Q: The target is an integron-associated effector binding protein domain-containing protein from Jeotgalibacillus, with this sequence: MSEKVQREFLFVGVMHEDTYDSLAEKVPLNAQNFMSRLDEIPAKMTAEAAFFEPAEEGKEKGTYFVGVLVEDKPEKLPDDMEFLTVNGLYGKTAGPITSISSLHQELAQWLKSRELSRDDDWIIECYHPAGDDEIVEIYLPVKD

The starting binder is a nanobody: EVQLVESGGGLVQAGGSLRLSCVASGIISIFNGMAWYRQPPGNERDWVATIVLSYTQYADSVKGRFTVSRDNAKNTLYLQMNSLEPEDTATYYCWDGGNKIWGQGTLVTVSS

Here is the predicted structure of the unmutated complex.
Amino acid sequence: MSEKVQREFLFVGVMHEDTYDSLAEKVPLNAQNFMSRLDEIPAKMTAEAAFFEPAEEGKEKGTYFVGVLVEDKPEKLPDDMEFLTVNGLYGKTAGPITSISSLHQELAQWLKSRELSRDDDWIIECYHPAGDDEIVEIYLPVKD
Amino acid sequence: EVQLVESGGGLVQAGGSLRLSCVASGIISIFNGMAWYRQPPGNERDWVATIVLSYTQYADSVKGRFTVSRDNAKNTLYLQMNSLEPEDTATYYCWDGGNKIWGQGTLVTVSS
């Protein structure tokens, strides 16, 4: 079910910039590398996360972030990791990760039906490990 | 290991539509990126579209006409191609970026 929410996120992760045609290879590599280093983060983690900068016509590279949602700011981090606070107004939906494409379509249609405008900020996905199925939450930045 | 099989190619008139499928034979991580490429006759293979999780991006030449999507439960990648033009004639290849594996390709011919 889709809804409009104001939310603050606390993330720890790594920012990347890669060409759009290389993302299919680079994103999984970078995610795997990051996930092998979770014991280096002195904070309680509640979800895996990824952000993607909205693509712009004529650009060859996109910026994205791979990380985890944390409960509190860690006191220390490795030099190549960063802590981010992200706060915004979003259209939100959630569901099984196996339905992620239809969830995005549902959310996009919901925004249109509510006449909410997309913001030019990051698209946020949070992945919650559940015993059987993984749940994804999708946050699309919107303007009020 | 993982194998990719494309299907759905064929002959179509300009302005028409086709939907390509790419079925993977193995377990694919949710972070695994997938892409479509195409090789026009006598030319090099060109990037068409990428999907990673729910993030999608397209080559400028196909934006607005092509849609990449993914059904993780079926290990299947799709390419919906609308408003086809003769310049879209090519062999279309599925690419698994995580495993670095190509499919064998499916031919799309767009006649005027």
């Amino acid at each position: 079910m889709s809804e409009k929410v104001q939310r603050e996120f606390l993330f720890v992760g790594v920012m990347h910039e890669d060409t759009y045609d290389s993302l299919a290879e680079k994103v999984p590599l970078n995610a795997q590398n990051f996930m092998s280093r979770l014991d280096e983060i002195p904070a309680k983690m509640t979800a895996e996360a990824a952000f993607f900068e909205p693509a712009e016509e004529g650009k060859e590279k996109g910026t994205y972030f791979v990380g985890v949602l944390v409960e509190d700011k860690p006191e220390k981090l490795p030099d190549d990791m960063e802590f981010l606070t992200v706060n915004g107004l979003y259209g939100k939906t959630a569901g099984p990760i196996t339905s992620i494409s239809s969830l995005h379509q549902e959310l996009a249609q919901w925004l249109k039906s509510r006449e909410l405008s997309r913001d030019d900020d990051w698209i946020i996905e949070c992945y919650h490990p559940a015993g059987d199925d993984e749940i994804v939450e999708i946050y699309l930045p919107v303007k009020d | 290991e993982v194998q990719l099989v494309e299907s759905g190619g064929g002959l179509v008139q300009a302005g028409g539509s086709l939907r390509l499928s790419c079925v993977a034979s193995g377990i694919i991580s949710i972070f695994n990126g997938m892409a479509w490429y195409r090789q026009p006759p006598g030319n090099e293979r060109d990037w068409v579209a990428t999907i990673v999780l729910s993030y999608t991006q397209y080559a400028d030449s196909v934006k607005g006409r092509f849609t990449v999507s993914r059904d993780n439960a079926k290990n299947t990648l799709y390419l919906q191609m609308n408003s086809l033009e003769p310049e879209d004639t090519a062999t279309y290849y599925c690419w698994d970026g995580g495993n670095k594996i190509w499919g064998q390709g499916t031919l799309v011919t767009v006649s005027s």

Where do the two meet?

A: The structures and outcomes here all come from computation, with nothing measured in a lab. Residues are numbered sequentially along each chain, rather than by an antibody scheme.

One side of the site is a helical stretch of the target carrying Tyr20, Asp21, Leu23, Ala24, Glu25 and Val27. All three of the binder's variable loops, the CDRs, reach it, as do framework residues Tyr37 and Trp47. CDR1 and CDR2 also reach a neighbouring target surface, which includes strand residues Phe52, Glu125 and Tyr127, loop residue Ile97, and helical Ile100 and His104.

Q: The first variant pairs N32R with G33L in CDR1. Binder Asn32 only grazes target Pro28, while Gly33 makes a backbone-to-backbone hydrogen bond with target Ala24. Say whether the pair raises predicted binding.

A: It doesn't; it lowers it. The variant cannot be placed on the target with confidence, so its contacts are unknown. Extra bulk may crowd the helix, but either substitution could be responsible.

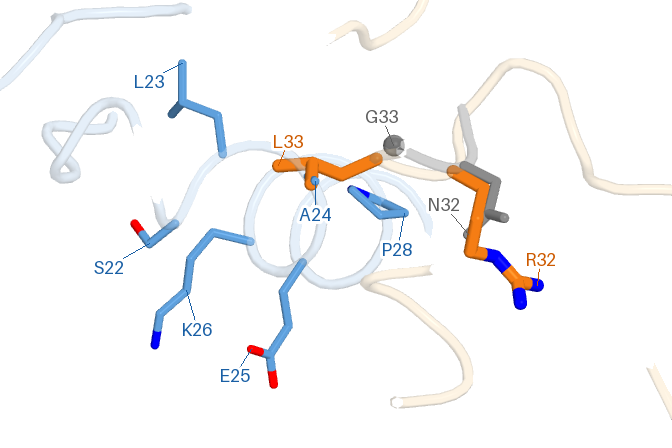
N32R and G33L laid onto the earlier design's pose, with old side chains in gray, new ones in orange, and target residues, including Ala24 and Pro28, in blue. These views use one predicted model apiece and draw its polar contacts as dashes; the text follows the consensus of the predictions, so the two can differ.

Q: Is G33F alone an upgrade, at that same glycine bonded to target Ala24?

A: No, a predicted downgrade, again without a reliable pose. Glycine lets two backbones approach closely, and a phenyl ring plausibly gets in the way.

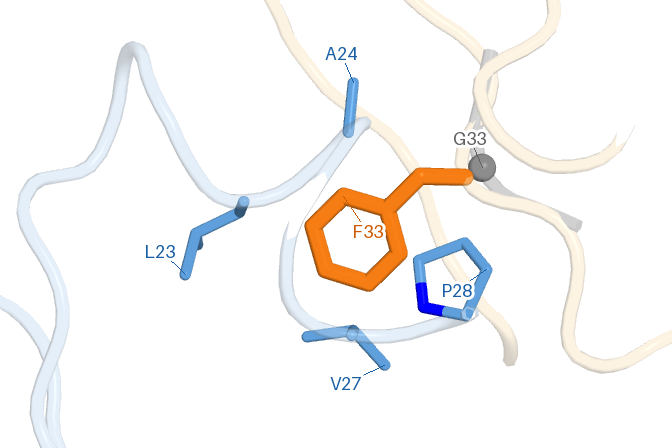
G33F beside target Leu23, Ala24, Val27 and Pro28.

Q: Consider K100Y in CDR3, where the lysine lies against target Glu25 and forms a salt bridge with it. Does it raise, lower or preserve binding?

A: Lowers it, by the prediction, and the new contacts are uncertain. Tyrosine has no positive charge to offer the glutamate, which is the likely cost. The starting design remains the incumbent, meaning the best so far.

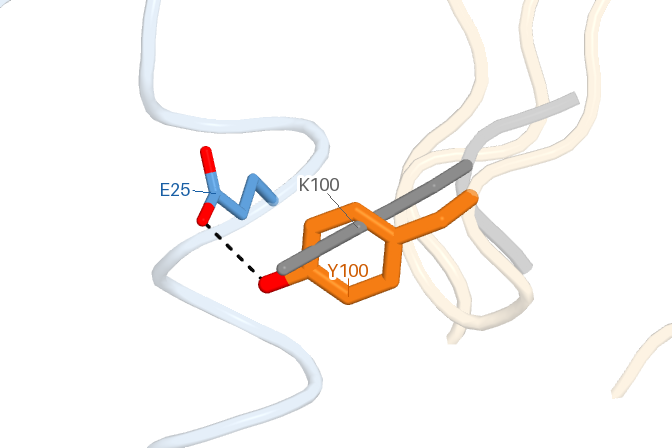
K100Y with target Glu25.

Q: Also in CDR3, Gly98 makes only glancing contact with target Ala24 and Pro28. Say whether G98L raises binding.

A: It does in the prediction, and this variant becomes the incumbent. Leu98 rests against target Pro28 and Gln32. The leucine probably fills space that glycine leaves empty, covering the nonpolar proline ring.

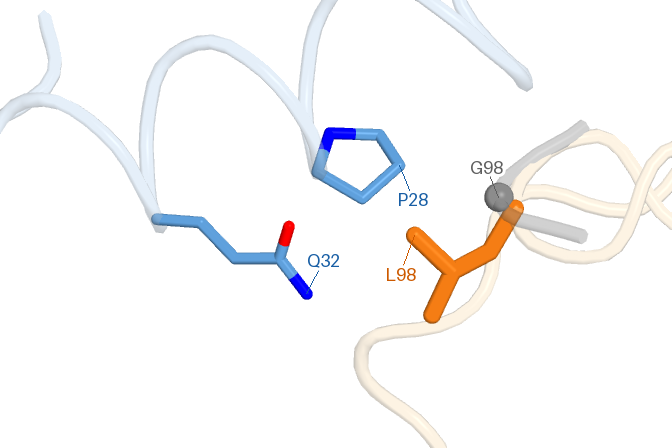
G98L with target Pro28 and Gln32.

Q: In CDR2, Tyr55 sits against target Leu23 and Phe52. Is Y55I an upgrade?

A: No, a large predicted downgrade, with no dependable placement of the binder. Isoleucine is hydrophobic but shorter and branched, so the position may need the reach and flat face of an aromatic ring.

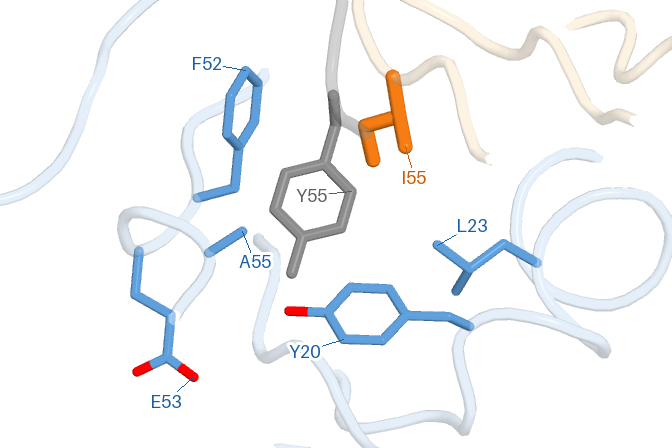
Y55I near target Tyr20, Leu23 and Phe52.

Q: Consider M34R with S54H. Met34 in CDR1 brushes target Ala24. Ser54 in CDR2 contacts target Ile100 and His104, and hydrogen-bonds to His104 and Glu125. Does the pair raise, lower or preserve binding?

A: It lowers predicted binding sharply, leaving no trustworthy pose. Histidine may be too large for the serine's niche. Position 34 usually points into a nanobody's core, where arginine would also be awkward, and the two effects cannot be separated.

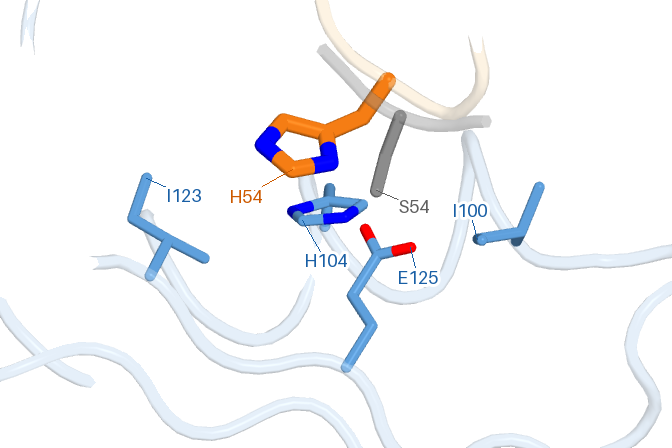
S54H among target Ile100, His104, Ile123 and Glu125.

Q: In the incumbent, Val52 of CDR2 nestles against target Val27 and Phe52. Say whether V52I raises binding.

A: It doesn't; computed binding falls, and the pose becomes uncertain. Isoleucine adds just one carbon, which suggests that valine already fills the available space.

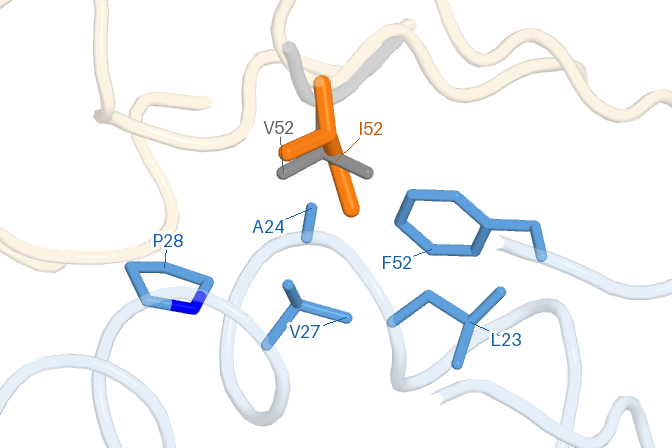
V52I near target Leu23, Val27 and Phe52.

Q: Gln57 in CDR2 leans on target Tyr20. Is Q57K an upgrade?

A: No, it is modelled as a downgrade. There are no reliable contacts to explain why, though a charged group may be unwelcome by the largely nonpolar surface around that tyrosine.

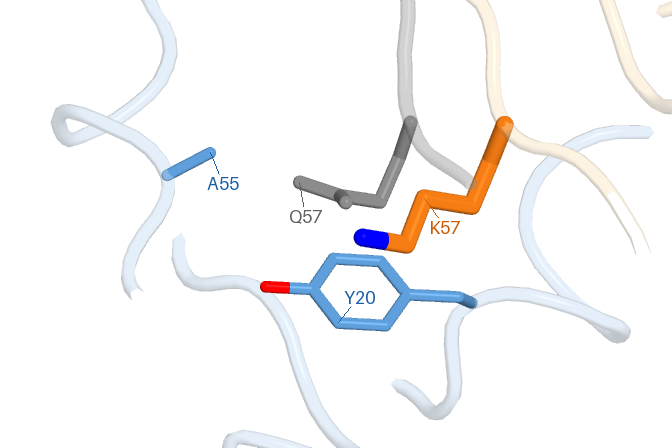
Q57K with target Tyr20 and Ala55.

Q: Consider V52L, replacing the binder valine that touches target Val27 and Phe52. Does binding rise, fall or hold?

A: It is predicted to fall steeply, and no convincing pose emerges. Leucine is larger than valine and branches farther from the backbone. Taken with V52I, this suggests that size and shape matter here more than added hydrophobicity.

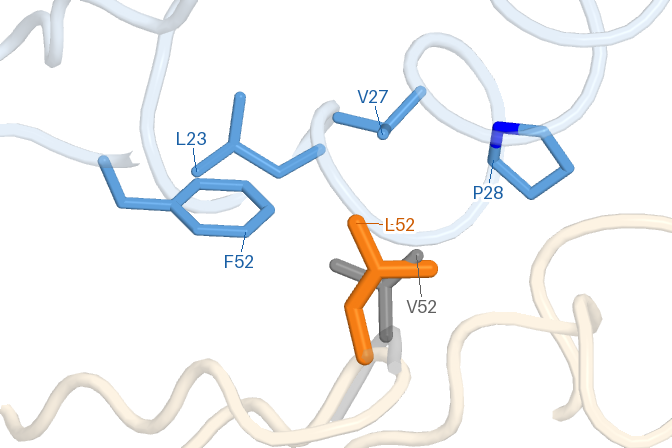
V52L beside target Leu23, Val27, Pro28 and Phe52.

Q: Back in CDR1, Gly33 has its backbone bond to target Ala24, which Met34 scarcely touches. Say whether G33Y with M34L raises binding.

A: It doesn't; expected binding is far lower, and the binder's placement is unresolved. Another large ring at position 33 fits the crowding explanation, although M34L may contribute. The incumbent still carries only G98L.

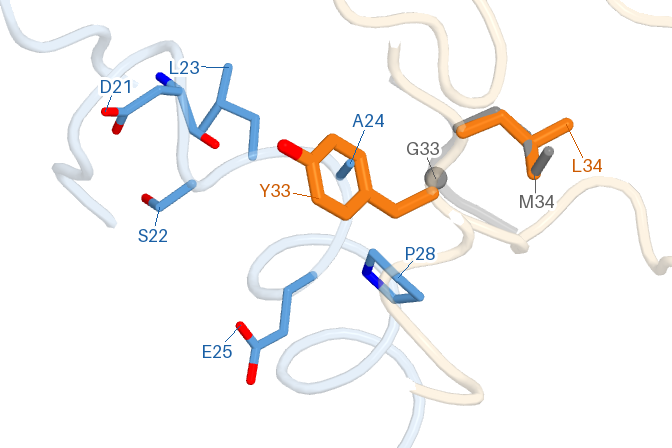
G33Y and M34L laid onto the earlier design's pose, near target Leu23, Ala24 and Pro28.

Q: Is Q57F an upgrade, replacing the binder glutamine that rests on target Tyr20?

A: Yes, a predicted upgrade, and it joins G98L in the incumbent. Phe57 keeps the contact with target Tyr20 and adds Leu23 and Phe52. A ring probably suits this hydrophobic cluster better than glutamine or lysine does. Its neighbours adjust too: binder Tyr55 gains a hydrogen bond to the backbone of target Ile123 and loses its packing against Leu23, while binder Leu53 no longer packs against target Phe52.

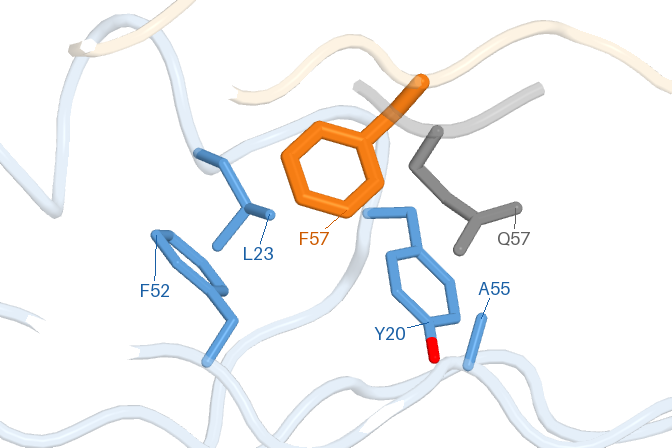
Q57F with target Tyr20, Leu23, Phe52 and Ala55.

Q: Consider G97A in CDR3, where the glycine only skims target Ala24 and Glu25. Does it raise, lower or preserve binding?

A: Lowers it greatly in the prediction, with no firm pose. Such faint original contacts don't explain the size of the loss. There may be no room for a methyl group, or the loop may need backbone angles that only glycine adopts easily.

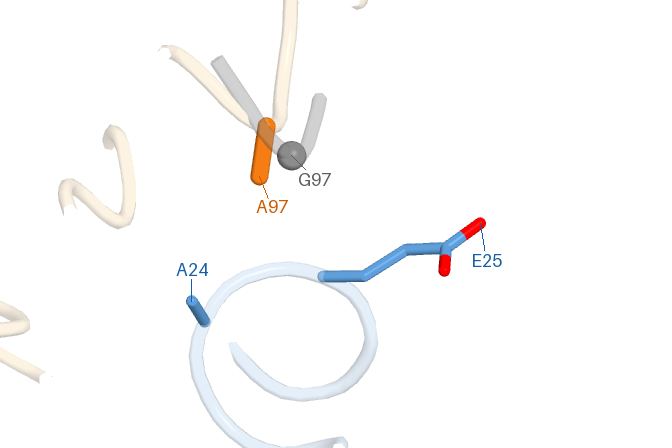
G97A beside target Ala24 and Glu25.

Q: G97S puts a small polar side chain at that same spot by target Ala24 and Glu25. Say whether it raises binding.

A: It doesn't; modelled binding again drops a long way, and the contacts cannot be read with confidence. With both alanine and serine faring so poorly, the trouble is probably having a side chain at all.

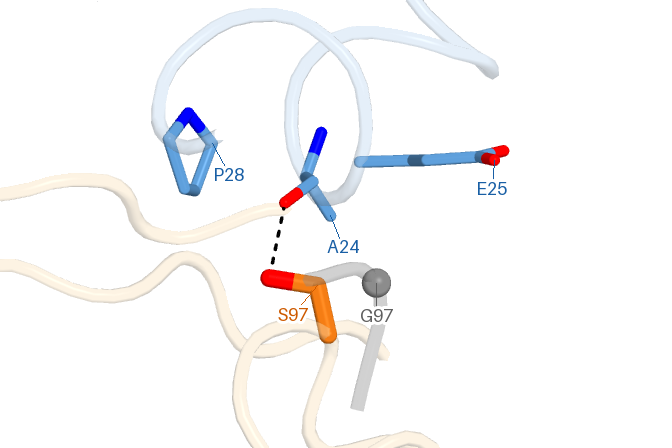
G97S near target Ala24, Glu25 and Pro28.

Q: Binder Ser54 touches target Ile100 and hydrogen-bonds to His104 and Glu125. Is S54I an upgrade?

A: No, a computed downgrade. Ile54 presses against all three target residues but makes neither hydrogen bond. Nonpolar contact apparently does not repay the loss of those polar interactions.

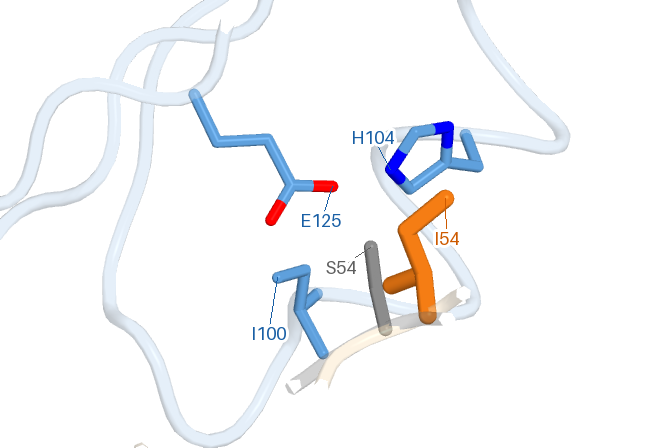
S54I with target Ile100, His104 and Glu125.

Q: Consider L53E in CDR2, where the leucine lies against target Tyr127. Does binding rise, fall or hold?

A: Predicted binding falls, and the binder adopts a different pose. There Glu53 forms salt bridges with target Arg7 and Lys92, but sits near the like charge of Glu137. The original nonpolar contact probably suits a carboxylate poorly, and salt bridges in a new pose need not mean a better interface.

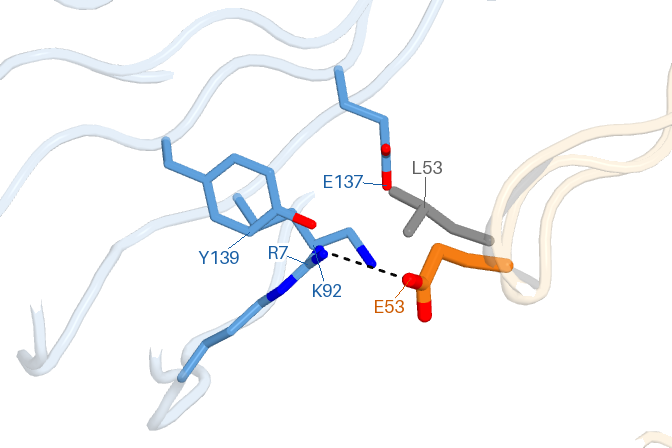
L53E with the old binder laid onto the new pose, near target Arg7, Lys92 and Glu137.

Q: L53M and S54G come together, changing both the leucine on target Tyr127 and the serine bonded to target His104 and Glu125. Say whether they raise binding.

A: They do, by a large predicted margin, and both enter the incumbent. Met53 touches target Ala50 as well as Tyr127, and Gly54 hydrogen-bonds to His104 and Glu125 through its backbone. Binder Phe31 gains packing against target Ile97, and binder Tyr55 against target Ala50 and Ile123, while binder Val52 loses its contact with target Phe52. A flexible methionine beside a glycine may let CDR2 settle more snugly onto the strands, but neither substitution can be credited alone.

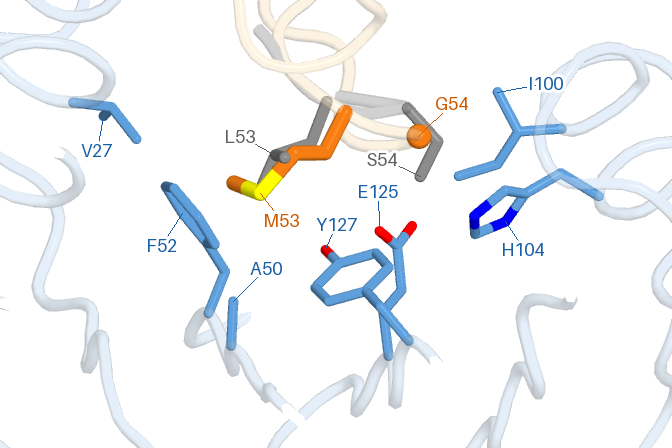
L53M and S54G with target Ala50, His104, Glu125 and Tyr127.

Q: In this incumbent, Gly33 lightly touches target Ala24 and Pro28, and Ile51 of CDR2 just reaches target Ser101. Is G33L with I51R an upgrade?

A: No, a severe predicted downgrade. The binder sits differently, with Leu33 against target Gln32 and Met35, and Arg51 in a salt bridge with target Glu134. The move is consistent with bulk at position 33 obstructing the original fit, though the arginine could also drive it.

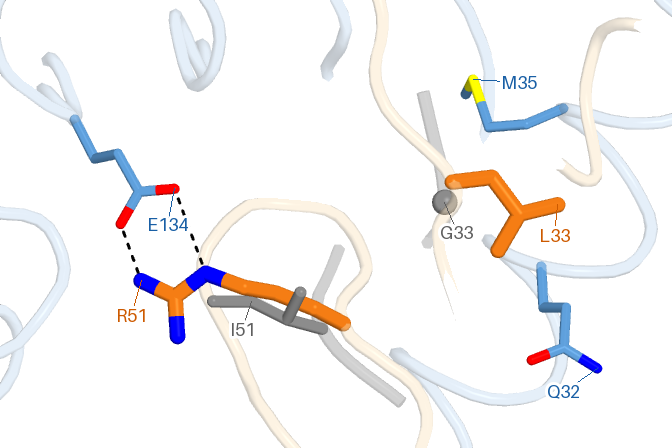
G33L and I51R with the old binder laid onto the new pose, beside target Gln32, Met35 and Glu134.

Q: Consider F31S in CDR1, where the ring lies against target Ile97 and Tyr127. Does it raise, lower or preserve binding?

A: Lowers it, according to the prediction. Ser31 loses both contacts and merely grazes target Pro28. Serine is probably too short and polar to cover that hydrophobic patch, and the incumbent keeps Phe31.

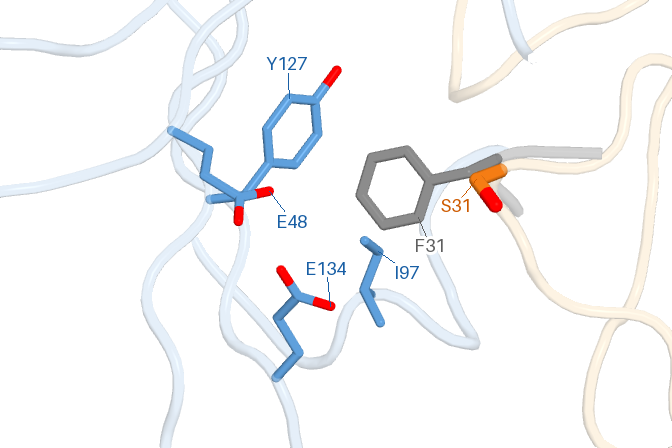
F31S with target Glu48, Ile97, Tyr127 and Glu134.

Q: Which design comes out best overall?

A: The one carrying L53M, S54G, Q57F and G98L. It is predicted to bind far better than the start, and its interface is modelled with confidence. Its sequence is: EVQLVESGGGLVQAGGSLRLSCVASGIISIFNGMAWYRQPPGNERDWVATIVMGYTFYADSVKGRFTVSRDNAKNTLYLQMNSLEPEDTATYYCWDGLNKIWGQGTLVTVSS

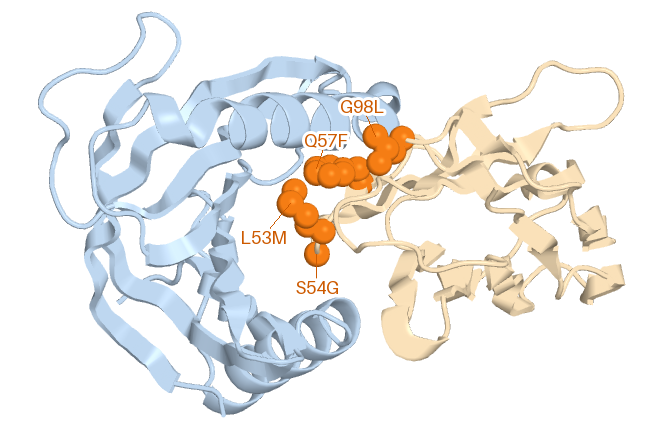
The whole final complex, with the target in pale blue, the binder in pale orange, and side chains that differ from the start as orange spheres.

Q: What does this target want from a binder?

A: The predictions favor well-fitted hydrophobic side chains, especially in CDR2. Binder Phe57 covers target Tyr20, Leu23 and Phe52. Binder Tyr55 lies on the strands and hydrogen-bonds to the backbones of target Ala50, Ile123 and Glu125. Binder Met53, favored in combination with Gly54, spans target Ala50 and Tyr127. In the other loops, binder Ile30 and Phe31 cover target Ile97 and Tyr127, and binder Leu98 covers target Pro28.

They also favor keeping the polar anchors: a positive charge at binder position 100 for target Glu25, and a very small residue at binder position 54 that can hydrogen-bond to target His104 and Glu125. Framework Tyr37 and Trp47 meet the target around Asp21 in both the starting and final designs, though no variant tests them.

The changes they disfavor are added bulk at binder Gly33 or Val52, even a small side chain at Gly97, glutamate at 53, lysine at 57, and loss of the rings at 31 and 55. Larger nonpolar side chains appear to help where there is uncovered nonpolar surface to reach, while the closest approaches are best left to small residues.